A tyrosine in a short loop between helices was the only aromatic residue of the site on this target, a helix-turn-helix transcriptional regulator from Clostridium. A leucine, an arginine and a glycine came just before it, and the nearby helices mixed charged and hydrophobic side chains. The binder was an antibody Fv. Every effect on binding described here, like every structure, came from computation and not from experiment.

Target sequence: VRRGGDYLSSVIKAARNLRGYTQEDLAKCIGISTRTYGRKESNPDSFTVSEIKKIAEILNVEKEIFFKNKLTVKVI

Starting design: VH: QITLKESGPTLVKPTQTLTLTCTFSGFSLDDSDGTLSWIRQPPGKALEWLASINSDDLKEYNPSLKSRLTVTKDTSKNQVVLTMTNMDPVDTATYYCARRNSRKFGYWGQGTLVTVSS VL: DIQMTQSPSSLSTSVGDRVTITCRASQDIIDFLAWYQQKPGKAPKLLIYDASSRPSGVASRFSGSGSGTDFTFTISSLQPEDVATYFCQQHMYLPPTFGQGTKLEIK

Predicted starting complex, target first:
Amino acid sequence: VRRGGDYLSSVIKAARNLRGYTQEDLAKCIGISTRTYGRKESNPDSFTVSEIKKIAEILNVEKEIFFKNKLTVKVI
Amino acid sequence: QITLKESGPTLVKPTQTLTLTCTFSGFSLDDSDGTLSWIRQPPGKALEWLASINSDDLKEYNPSLKSRLTVTKDTSKNQVVLTMTNMDPVDTATYYCARRNSRKFGYWGQGTLVTVSS
Amino acid sequence: DIQMTQSPSSLSTSVGDRVTITCRASQDIIDFLAWYQQKPGKAPKLLIYDASSRPSGVASRFSGSGSGTDFTFTISSLQPEDVATYFCQQHMYLPPTFGQGTKLEIK
Repeated sequence: VRRGGDYLSSVIKAARNLRGYTQEDLAKCIGISTRTYGRKESNPDSFTVSEIKKIAEILNVEKEIFFKNKLTVKVI
Repeated sequence: QITLKESGPTLVKPTQTLTLTCTFSGFSLDDSDGTLSWIRQPPGKALEWLASINSDDLKEYNPSLKSRLTVTKDTSKNQVVLTMTNMDPVDTATYYCARRNSRKFGYWGQGTLVTVSS
Repeated sequence: DIQMTQSPSSLSTSVGDRVTITCRASQDIIDFLAWYQQKPGKAPKLLIYDASSRPSGVASRFSGSGSGTDFTFTISSLQPEDVATYFCQQHMYLPPTFGQGTKLEIK
């Protein structure tokens, strides 16, 4: 299992579903198409720094994305 | 037809623990359909979101109150229970349960006023 | 937390008048804003979501507009049954936060 990519994708998907966001909603929040968002959510290395920071803020998972866990999460 | 109803004590003394029950119908938390939330409104003040629980038993709490709140569900009884510890007079409010769909609160109970007073 | 500021705090007007209530978010929430109606002793009722969308069953005299930080709720022709308090709510960030409310009365 890839350390950063698989973890980050799982965190984003879980938080998005918990809070009732669709991929379309988050795509709107960061200014990209829903199709592009779907690809980036599955391969989070492709998010820009600005995009991943915004997602982390919206989903309230900044700690899980930037500062957690014993596995280091990298913004890519 | 979705309905929700809050029940529990209307008077609580400071430091006591408040337990409120939301009984609902017209949907099930066993299905992947929606999220049940607790929201309060102090007299003359804005609504304040407290906690939510979804069909997968995933829970969210208002960070400012997280240490005092617990939300649980009993889907066989169509109930969600909120527990709030160490009540204080500032916690006097009408407490609502509401169903969240796509981050909006489309269905609300009538609310129950809880007064915290010695 | 996102602060939601409504204006005015209360409003008294006549049946048939156009009513406008504003809501300002302390930061950009795009169009993730809802409006609720709450009558005394009753639960809030969702009237508008996503700034301008109206759920099925909500009267067409209720509308919303705006994006970013500044939002407007309008009743095109006030009816007697519209006496209530109206709240905005941002639904972009956790925790969801609400405006203080605007109490609407008929003269």

Numbering ran sequentially along each chain, with binder residues marked VH or VL. In the starting model, VH Leu58 and VH Glu60 lay against target Leu18, while VH Arg100 hydrogen-bonded to its backbone. Salt bridges joined VH Glu60 to target Arg19, VH Arg103 to target Asp25, and VL Asp31 to target Lys28. The backbone of VL Met92 hydrogen-bonded to the target's loop tyrosine, Tyr21. Each step mutated the best design so far, the incumbent, and was judged against it.

Step 1 changed VH threonine 35 to valine, VH leucine 58 to phenylalanine, VL phenylalanine 32 to histidine and VL tyrosine 93 to glutamine. Put simply, the binder was predicted to stick to the target far less tightly. No reliable pose emerged, so the new contacts were unknown. VL Phe32 had rested on target Asp25, Lys28 and Cys29, and VL Tyr93 had covered target Glu57 and Ile58 while hydrogen-bonding to Lys54. Smaller polar replacements may have given up that packing, though no single mutation could be blamed.

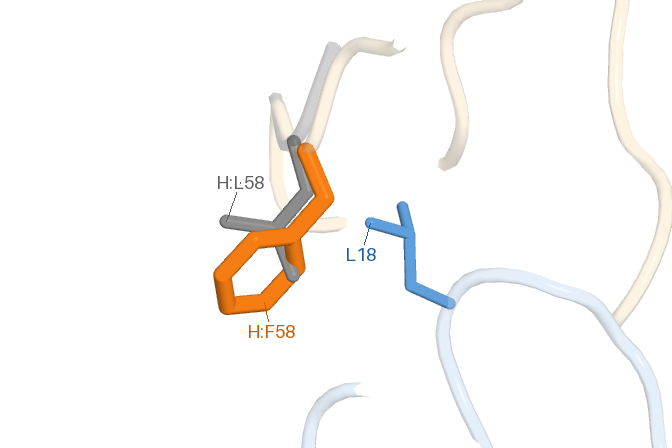
VH leucine 58 to phenylalanine beside target Leu18, overlaid on the earlier design's pose, with the old side chain gray, the new one orange and the target blue. Dashes in these pictures mark polar contacts in a single prediction; the text follows the consensus of the predictions, so the two can differ.

Step 2 took VH arginine 100 to glutamate, VH arginine 103 to glycine and VL aspartate 31 to tryptophan. The change hurt predicted binding badly. The variant could not be placed on the target with confidence. It lacked the charges that had paired with target Asp25 and Lys28, and glutamate could not donate a hydrogen bond to a backbone carbonyl as arginine could. Any of these losses might have contributed.

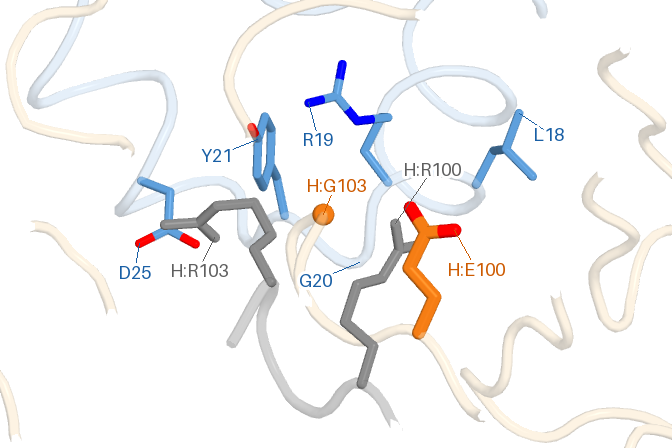
VH arginine 103 to glycine and VH arginine 100 to glutamate, with target Leu18, Arg19, Gly20, Tyr21 and Asp25.

Step 3 combined VH arginine 103 to serine, VL isoleucine 30 to valine, VL aspartate 31 to asparagine and VL tyrosine 93 to tryptophan. The model said this greatly weakened the interface. It offered no trustworthy complex to inspect, but neutral serine and asparagine could not have kept the salt bridges to target Asp25 and Lys28. Valine also had less surface than VL Ile30 to lay against target Lys28 and Cys29.

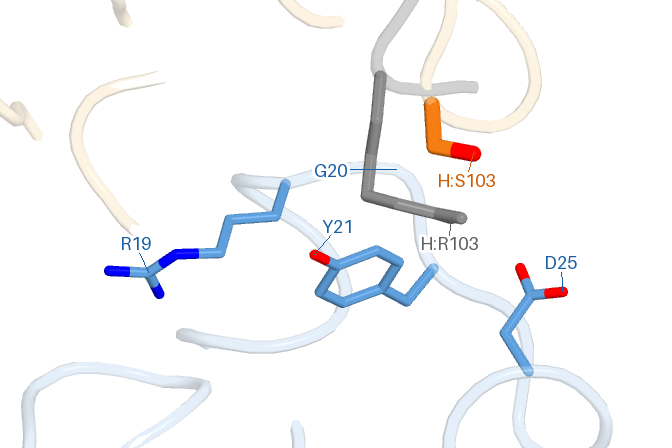
VH arginine 103 to serine, with target Arg19, Gly20, Tyr21 and Asp25.

Step 4 changed VH leucine 58 to methionine, VH arginine 100 to alanine, VH arginine 103 to glutamine and VL methionine 92 to phenylalanine. Once these were introduced, the predicted interaction weakened sharply, and the starting design remained the incumbent. The pose was again uncertain. Target Asp25 had lost its positive partner, and a rigid ring may have fitted poorly where flexible VL Met92 had met target Cys29 and Ile58.

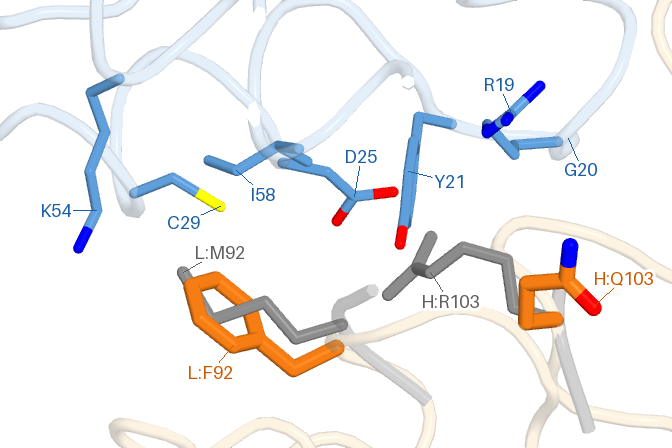
VL methionine 92 to phenylalanine and VH arginine 103 to glutamine, with target residues including Tyr21, Asp25, Cys29 and Ile58.

Step 5 took VH aspartate 33 to glycine, VH arginine 103 to lysine and VL histidine 91 to asparagine. With these swapped in, the design ended up a stronger predicted binder and became the incumbent. In CDR-H3, VH Lys103 kept the salt bridge to target Asp25 and the packing against Tyr21, and added a backbone-to-backbone hydrogen bond with target Gly20. In CDR-L3, VL Asn91 made a backbone hydrogen bond to target Tyr21, which histidine had only grazed. VL Phe32 gained contact with that tyrosine and lost it with target Lys28, while VH Leu58 left target Leu18. VH position 33 had no stable contact before or after. A closer fit around the target loop plausibly explained the gain, but the mutations were not separated.

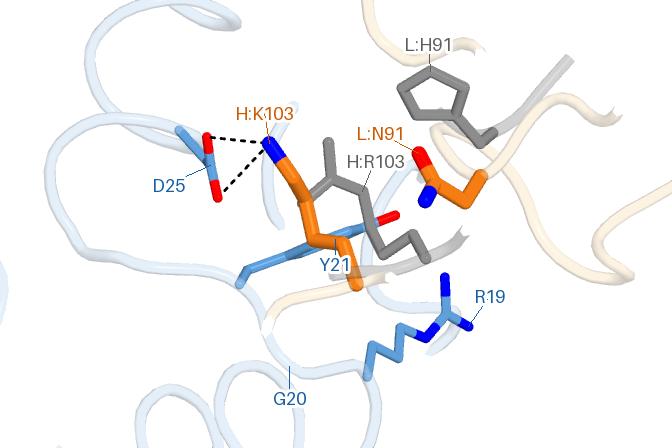
VH arginine 103 to lysine and VL histidine 91 to asparagine, with target Arg19, Gly20, Tyr21 and Asp25.

Step 6 was a single mutation in CDR-L3, VL proline 96 to tyrosine. By prediction, it left the binder holding the target far more tightly, and it was carried forward. Proline had made no lasting contact, whereas tyrosine both lay against target Arg19 and hydrogen-bonded to it. A ring with a hydroxyl suits arginine, offering a flat surface and a polar partner together. The VL Met92 backbone also bonded to target Arg19, and VH Leu58 returned to target Leu18. VH Glu60 traded its salt bridge with target Arg19 for a hydrogen bond to target Asn60, VH Arg100 stopped packing against that arginine, and VH Thr35 lost a hydrogen bond to the target Leu18 backbone. The new arrangement apparently outweighed these losses.

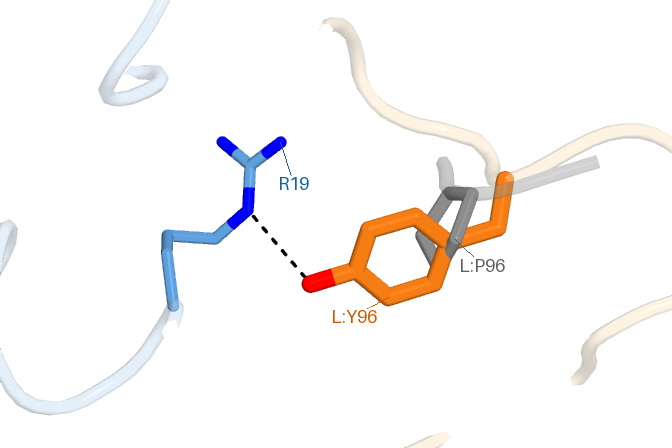
VL proline 96 to tyrosine, with target Arg19.

Step 7 combined VH lysine 103 to arginine, VL aspartate 31 to tyrosine and VL leucine 94 to phenylalanine. In short, the binder was expected to stick far less tightly, and no dependable pose was found. Tyrosine removed the charge facing target Lys28, and phenylalanine added bulk where VL Leu94 had touched target Arg19 and Asn60. Arginine at VH position 103 had paired with target Asp25 in the starting design, so it was a less obvious suspect, though it could not be cleared.

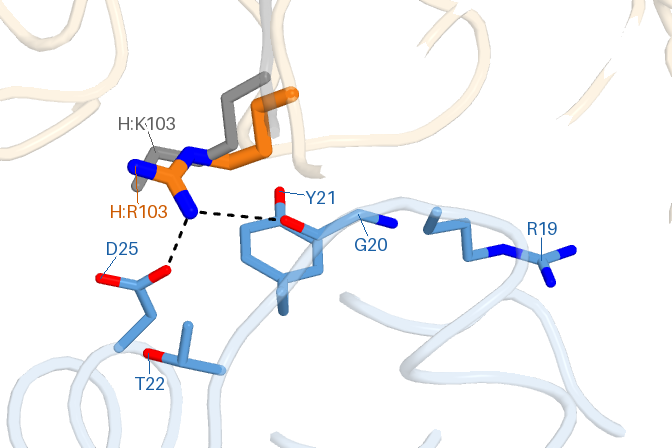
VH lysine 103 to arginine, with target Arg19, Gly20, Tyr21, Thr22 and Asp25.

Step 8 changed VH asparagine 54 to leucine, VH arginine 100 to tryptophan and VL glutamine 27 to tyrosine. The change hurt modelled binding. VH Leu54 still met target Leu18, VH Trp100 kept the hydrogen bond to the target Arg19 backbone, and VL position 27 merely brushed target Lys54 instead of Glu57. VL Met92 lost its packing against target Ile58, but the contacts otherwise explained little.

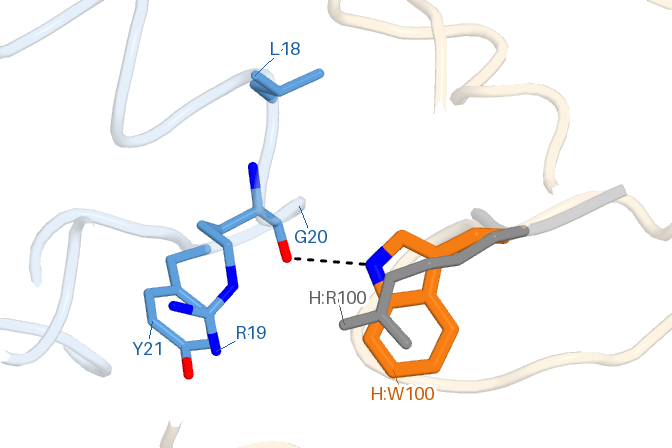
VH arginine 100 to tryptophan, with target Leu18, Arg19, Gly20 and Tyr21.

Step 9 took VL asparagine 91 to threonine alone. According to the model, this weakened the interface severely. The backbone hydrogen bond to target Tyr21 survived, and VH Thr35 even regained its bond to the target Leu18 backbone, so the contacts did not account for the result. A beta-branched side chain might have suited the shape of CDR-L3 less well.

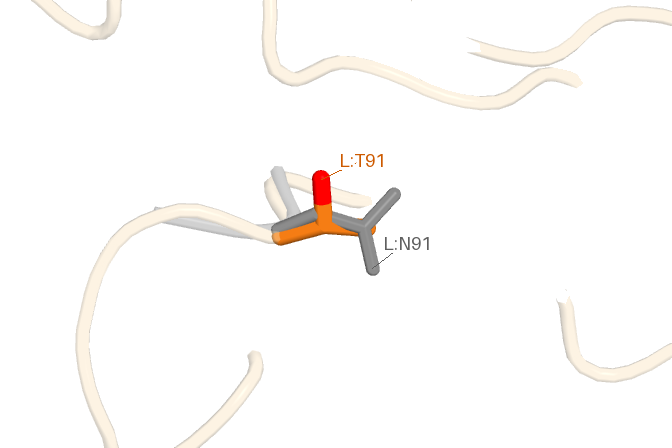
VL asparagine 91 to threonine, with no target residue near enough to draw.

Step 10 combined VH arginine 100 to glycine, VL tyrosine 93 to arginine and VL tyrosine 96 to glycine. Once they were in place, the computed interaction weakened greatly. Neither glycine held on to target Arg19, and VL Met92 lost both its bond to that residue and its contact with target Ile58. VL Arg93 formed a salt bridge with target Glu57 but gave up the tyrosine's contacts with target Lys54 and Ile58. VH Glu60 paired with target Arg19 again. The added salt bridges seemed a poor exchange for packing and hydrogen bonds.

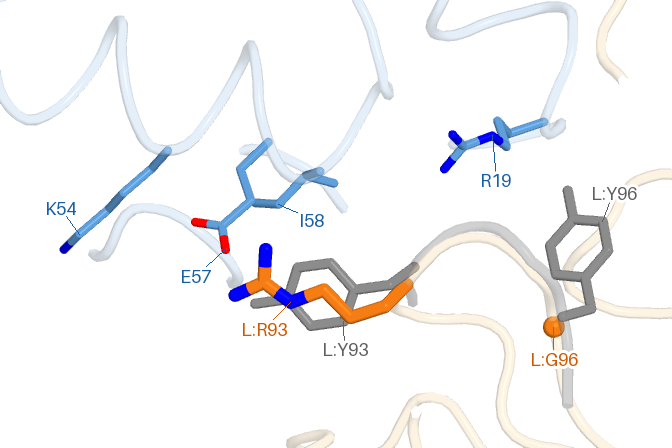
VL tyrosine 93 to arginine and VL tyrosine 96 to glycine, with target Arg19, Lys54, Glu57 and Ile58.

Step 11 changed VH threonine 35 to valine, VL asparagine 91 to methionine and VL tyrosine 93 to arginine. Swapping these in produced a far weaker predicted binder. VH Val35 settled against target Leu18, and VL Met91 retained the backbone bond to target Tyr21. VL Arg93 again paired with target Glu57 at the expense of Lys54 and Ile58, and the VL Met92 backbone again released target Arg19. Either VL mutation could have been costly, since replacing VL Asn91 alone had already been enough for a large drop.

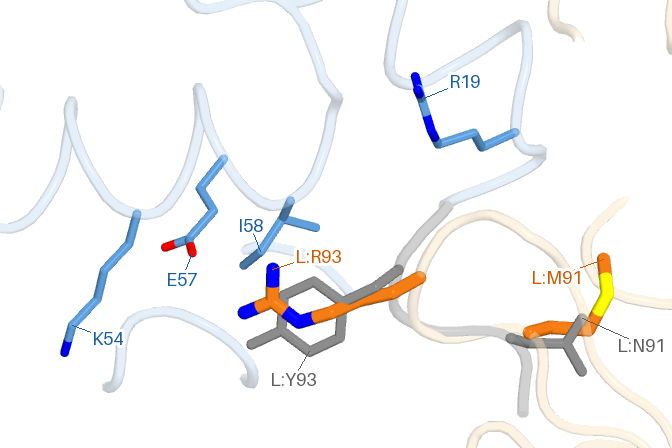
VL tyrosine 93 to arginine and VL asparagine 91 to methionine, with target Arg19, Lys54, Glu57 and Ile58.

Step 12 took VH glutamate 60 to alanine, in CDR-H2. In the prediction, this left the binder holding the target about as tightly, and the incumbent stayed. Alanine lost the hydrogen bond to target Asn60 and scarcely reached target Leu18, while VH Lys103 recovered its backbone bond with target Gly20. The glutamate, no longer paired with target Arg19, appeared dispensable.

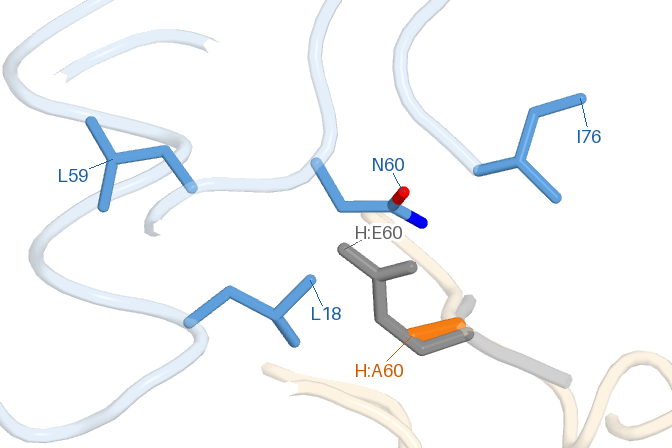
VH glutamate 60 to alanine, with target Leu18, Leu59, Asn60 and Ile76.

Step 13 combined VH threonine 35 to isoleucine, VH glutamate 60 to alanine, VH arginine 100 to glutamine and VH serine 102 to glycine. Put simply, the binder was predicted to stick more tightly, and it became the incumbent. In CDR-H1, VH Ile35 gave target Leu18 a hydrophobic partner where threonine had hardly reached. VH Gln100 kept the hydrogen bond to the target Arg19 backbone without needing a charge, and the VL Asn91 backbone gained a bond to the same residue. VH Gly102 and VH Ala60 only skimmed the target. As the alanine alone had been neutral, the gain probably involved the other mutations, with isoleucine a plausible but unproven contributor.

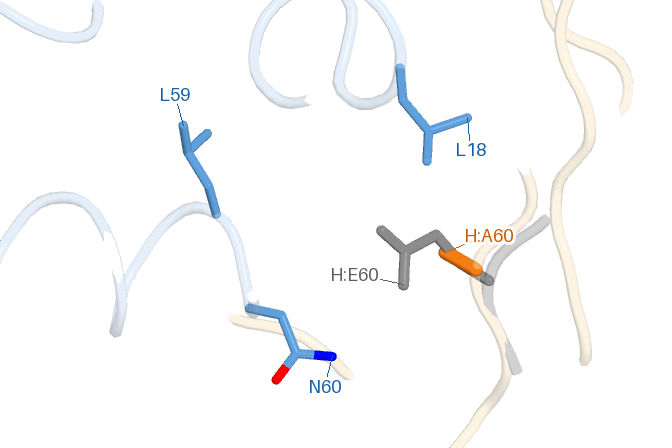
VH glutamate 60 to alanine, with target Leu18, Leu59 and Asn60.

Step 14 changed VH isoleucine 35 to glycine, VH isoleucine 53 to valine, VH asparagine 54 to isoleucine and VL tyrosine 96 to glycine. The change did great harm to predicted binding. VH Ile54 still lay against target Leu18, but VH Gly35 and VH Val53 made no stable contact. VL Gly96 let go of target Arg19, and VH Gln100 lost its bond to that residue's backbone. Uncovering these adjacent target residues together was the likely cause.

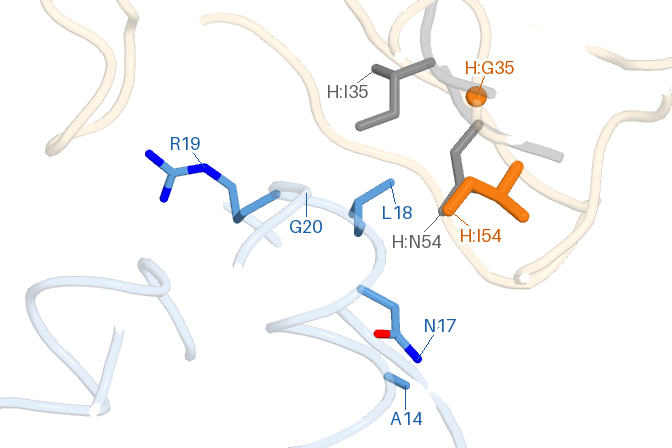
VH asparagine 54 to isoleucine and VH isoleucine 35 to glycine, with target Ala14, Asn17, Leu18, Arg19 and Gly20.

Step 15 took VH leucine 36 to valine, in CDR-H1. The model said this left the interface about as strong, and the incumbent was retained. Neither side chain engaged the target steadily, which fitted the neutral result.

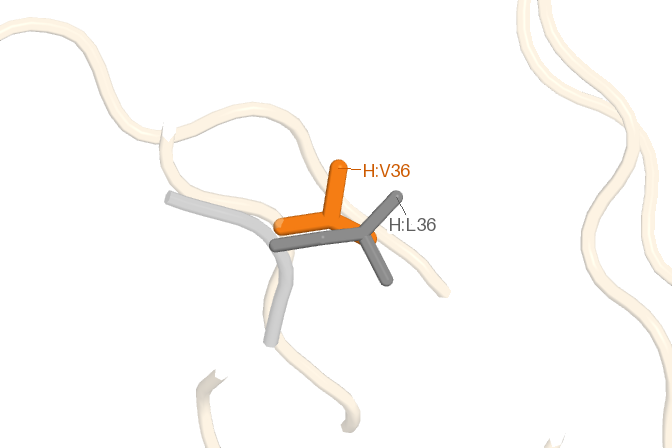
VH leucine 36 to valine, with no target residue near enough to draw.

The best design overall came from step 13 and carried the mutations of steps 5, 6 and 13. Its interface was modelled with confidence, and its predicted binding was far better than that of the starting design.

Final design: VH: QITLKESGPTLVKPTQTLTLTCTFSGFSLDDSGGILSWIRQPPGKALEWLASINSDDLKAYNPSLKSRLTVTKDTSKNQVVLTMTNMDPVDTATYYCARQNGKKFGYWGQGTLVTVSS VL: DIQMTQSPSSLSTSVGDRVTITCRASQDIIDFLAWYQQKPGKAPKLLIYDASSRPSGVASRFSGSGSGTDFTFTISSLQPEDVATYFCQQNMYLPYTFGQGTKLEIK

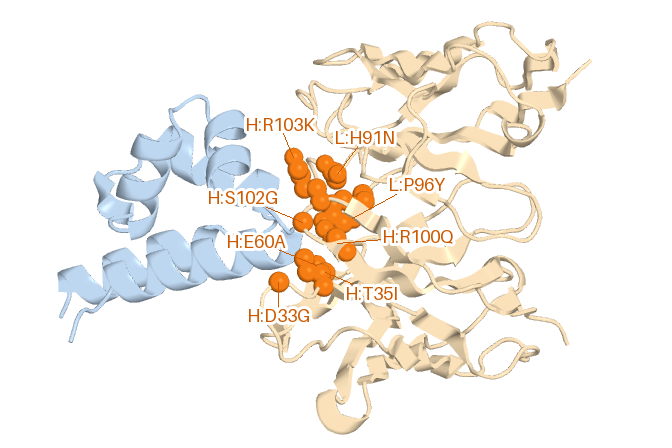
The whole final complex, with the target pale blue, the binder pale orange and the side chains that differ from the start as orange spheres.

The predictions favored a binder that enclosed the target from Leu18 to Tyr21. The clearest single gain was tyrosine at VL position 96, against target Arg19, supported by VL Leu94 and a hydrogen-bond donor such as glutamine at VH position 100. The backbones of VL Asn91 and VL Met92 bonded to target Arg19 and Tyr21, and the asparagine mattered even though its contacts ran through the main chain. Target Leu18 was covered by aliphatic VH Ile35 and VH Leu58, alongside VH Asn54. Further out, the favored design kept a positive charge at VH position 103 for target Asp25, a negative one at VL position 31 for target Lys28, and the rings of VL Phe32 and VL Tyr93 against the helices. VH Glu60 could be spared. The predictions disfavored threonine at VL position 91, as well as combinations that removed those paired charges, cut contacting side chains back to glycine, or traded VL Tyr93 for a salt bridge.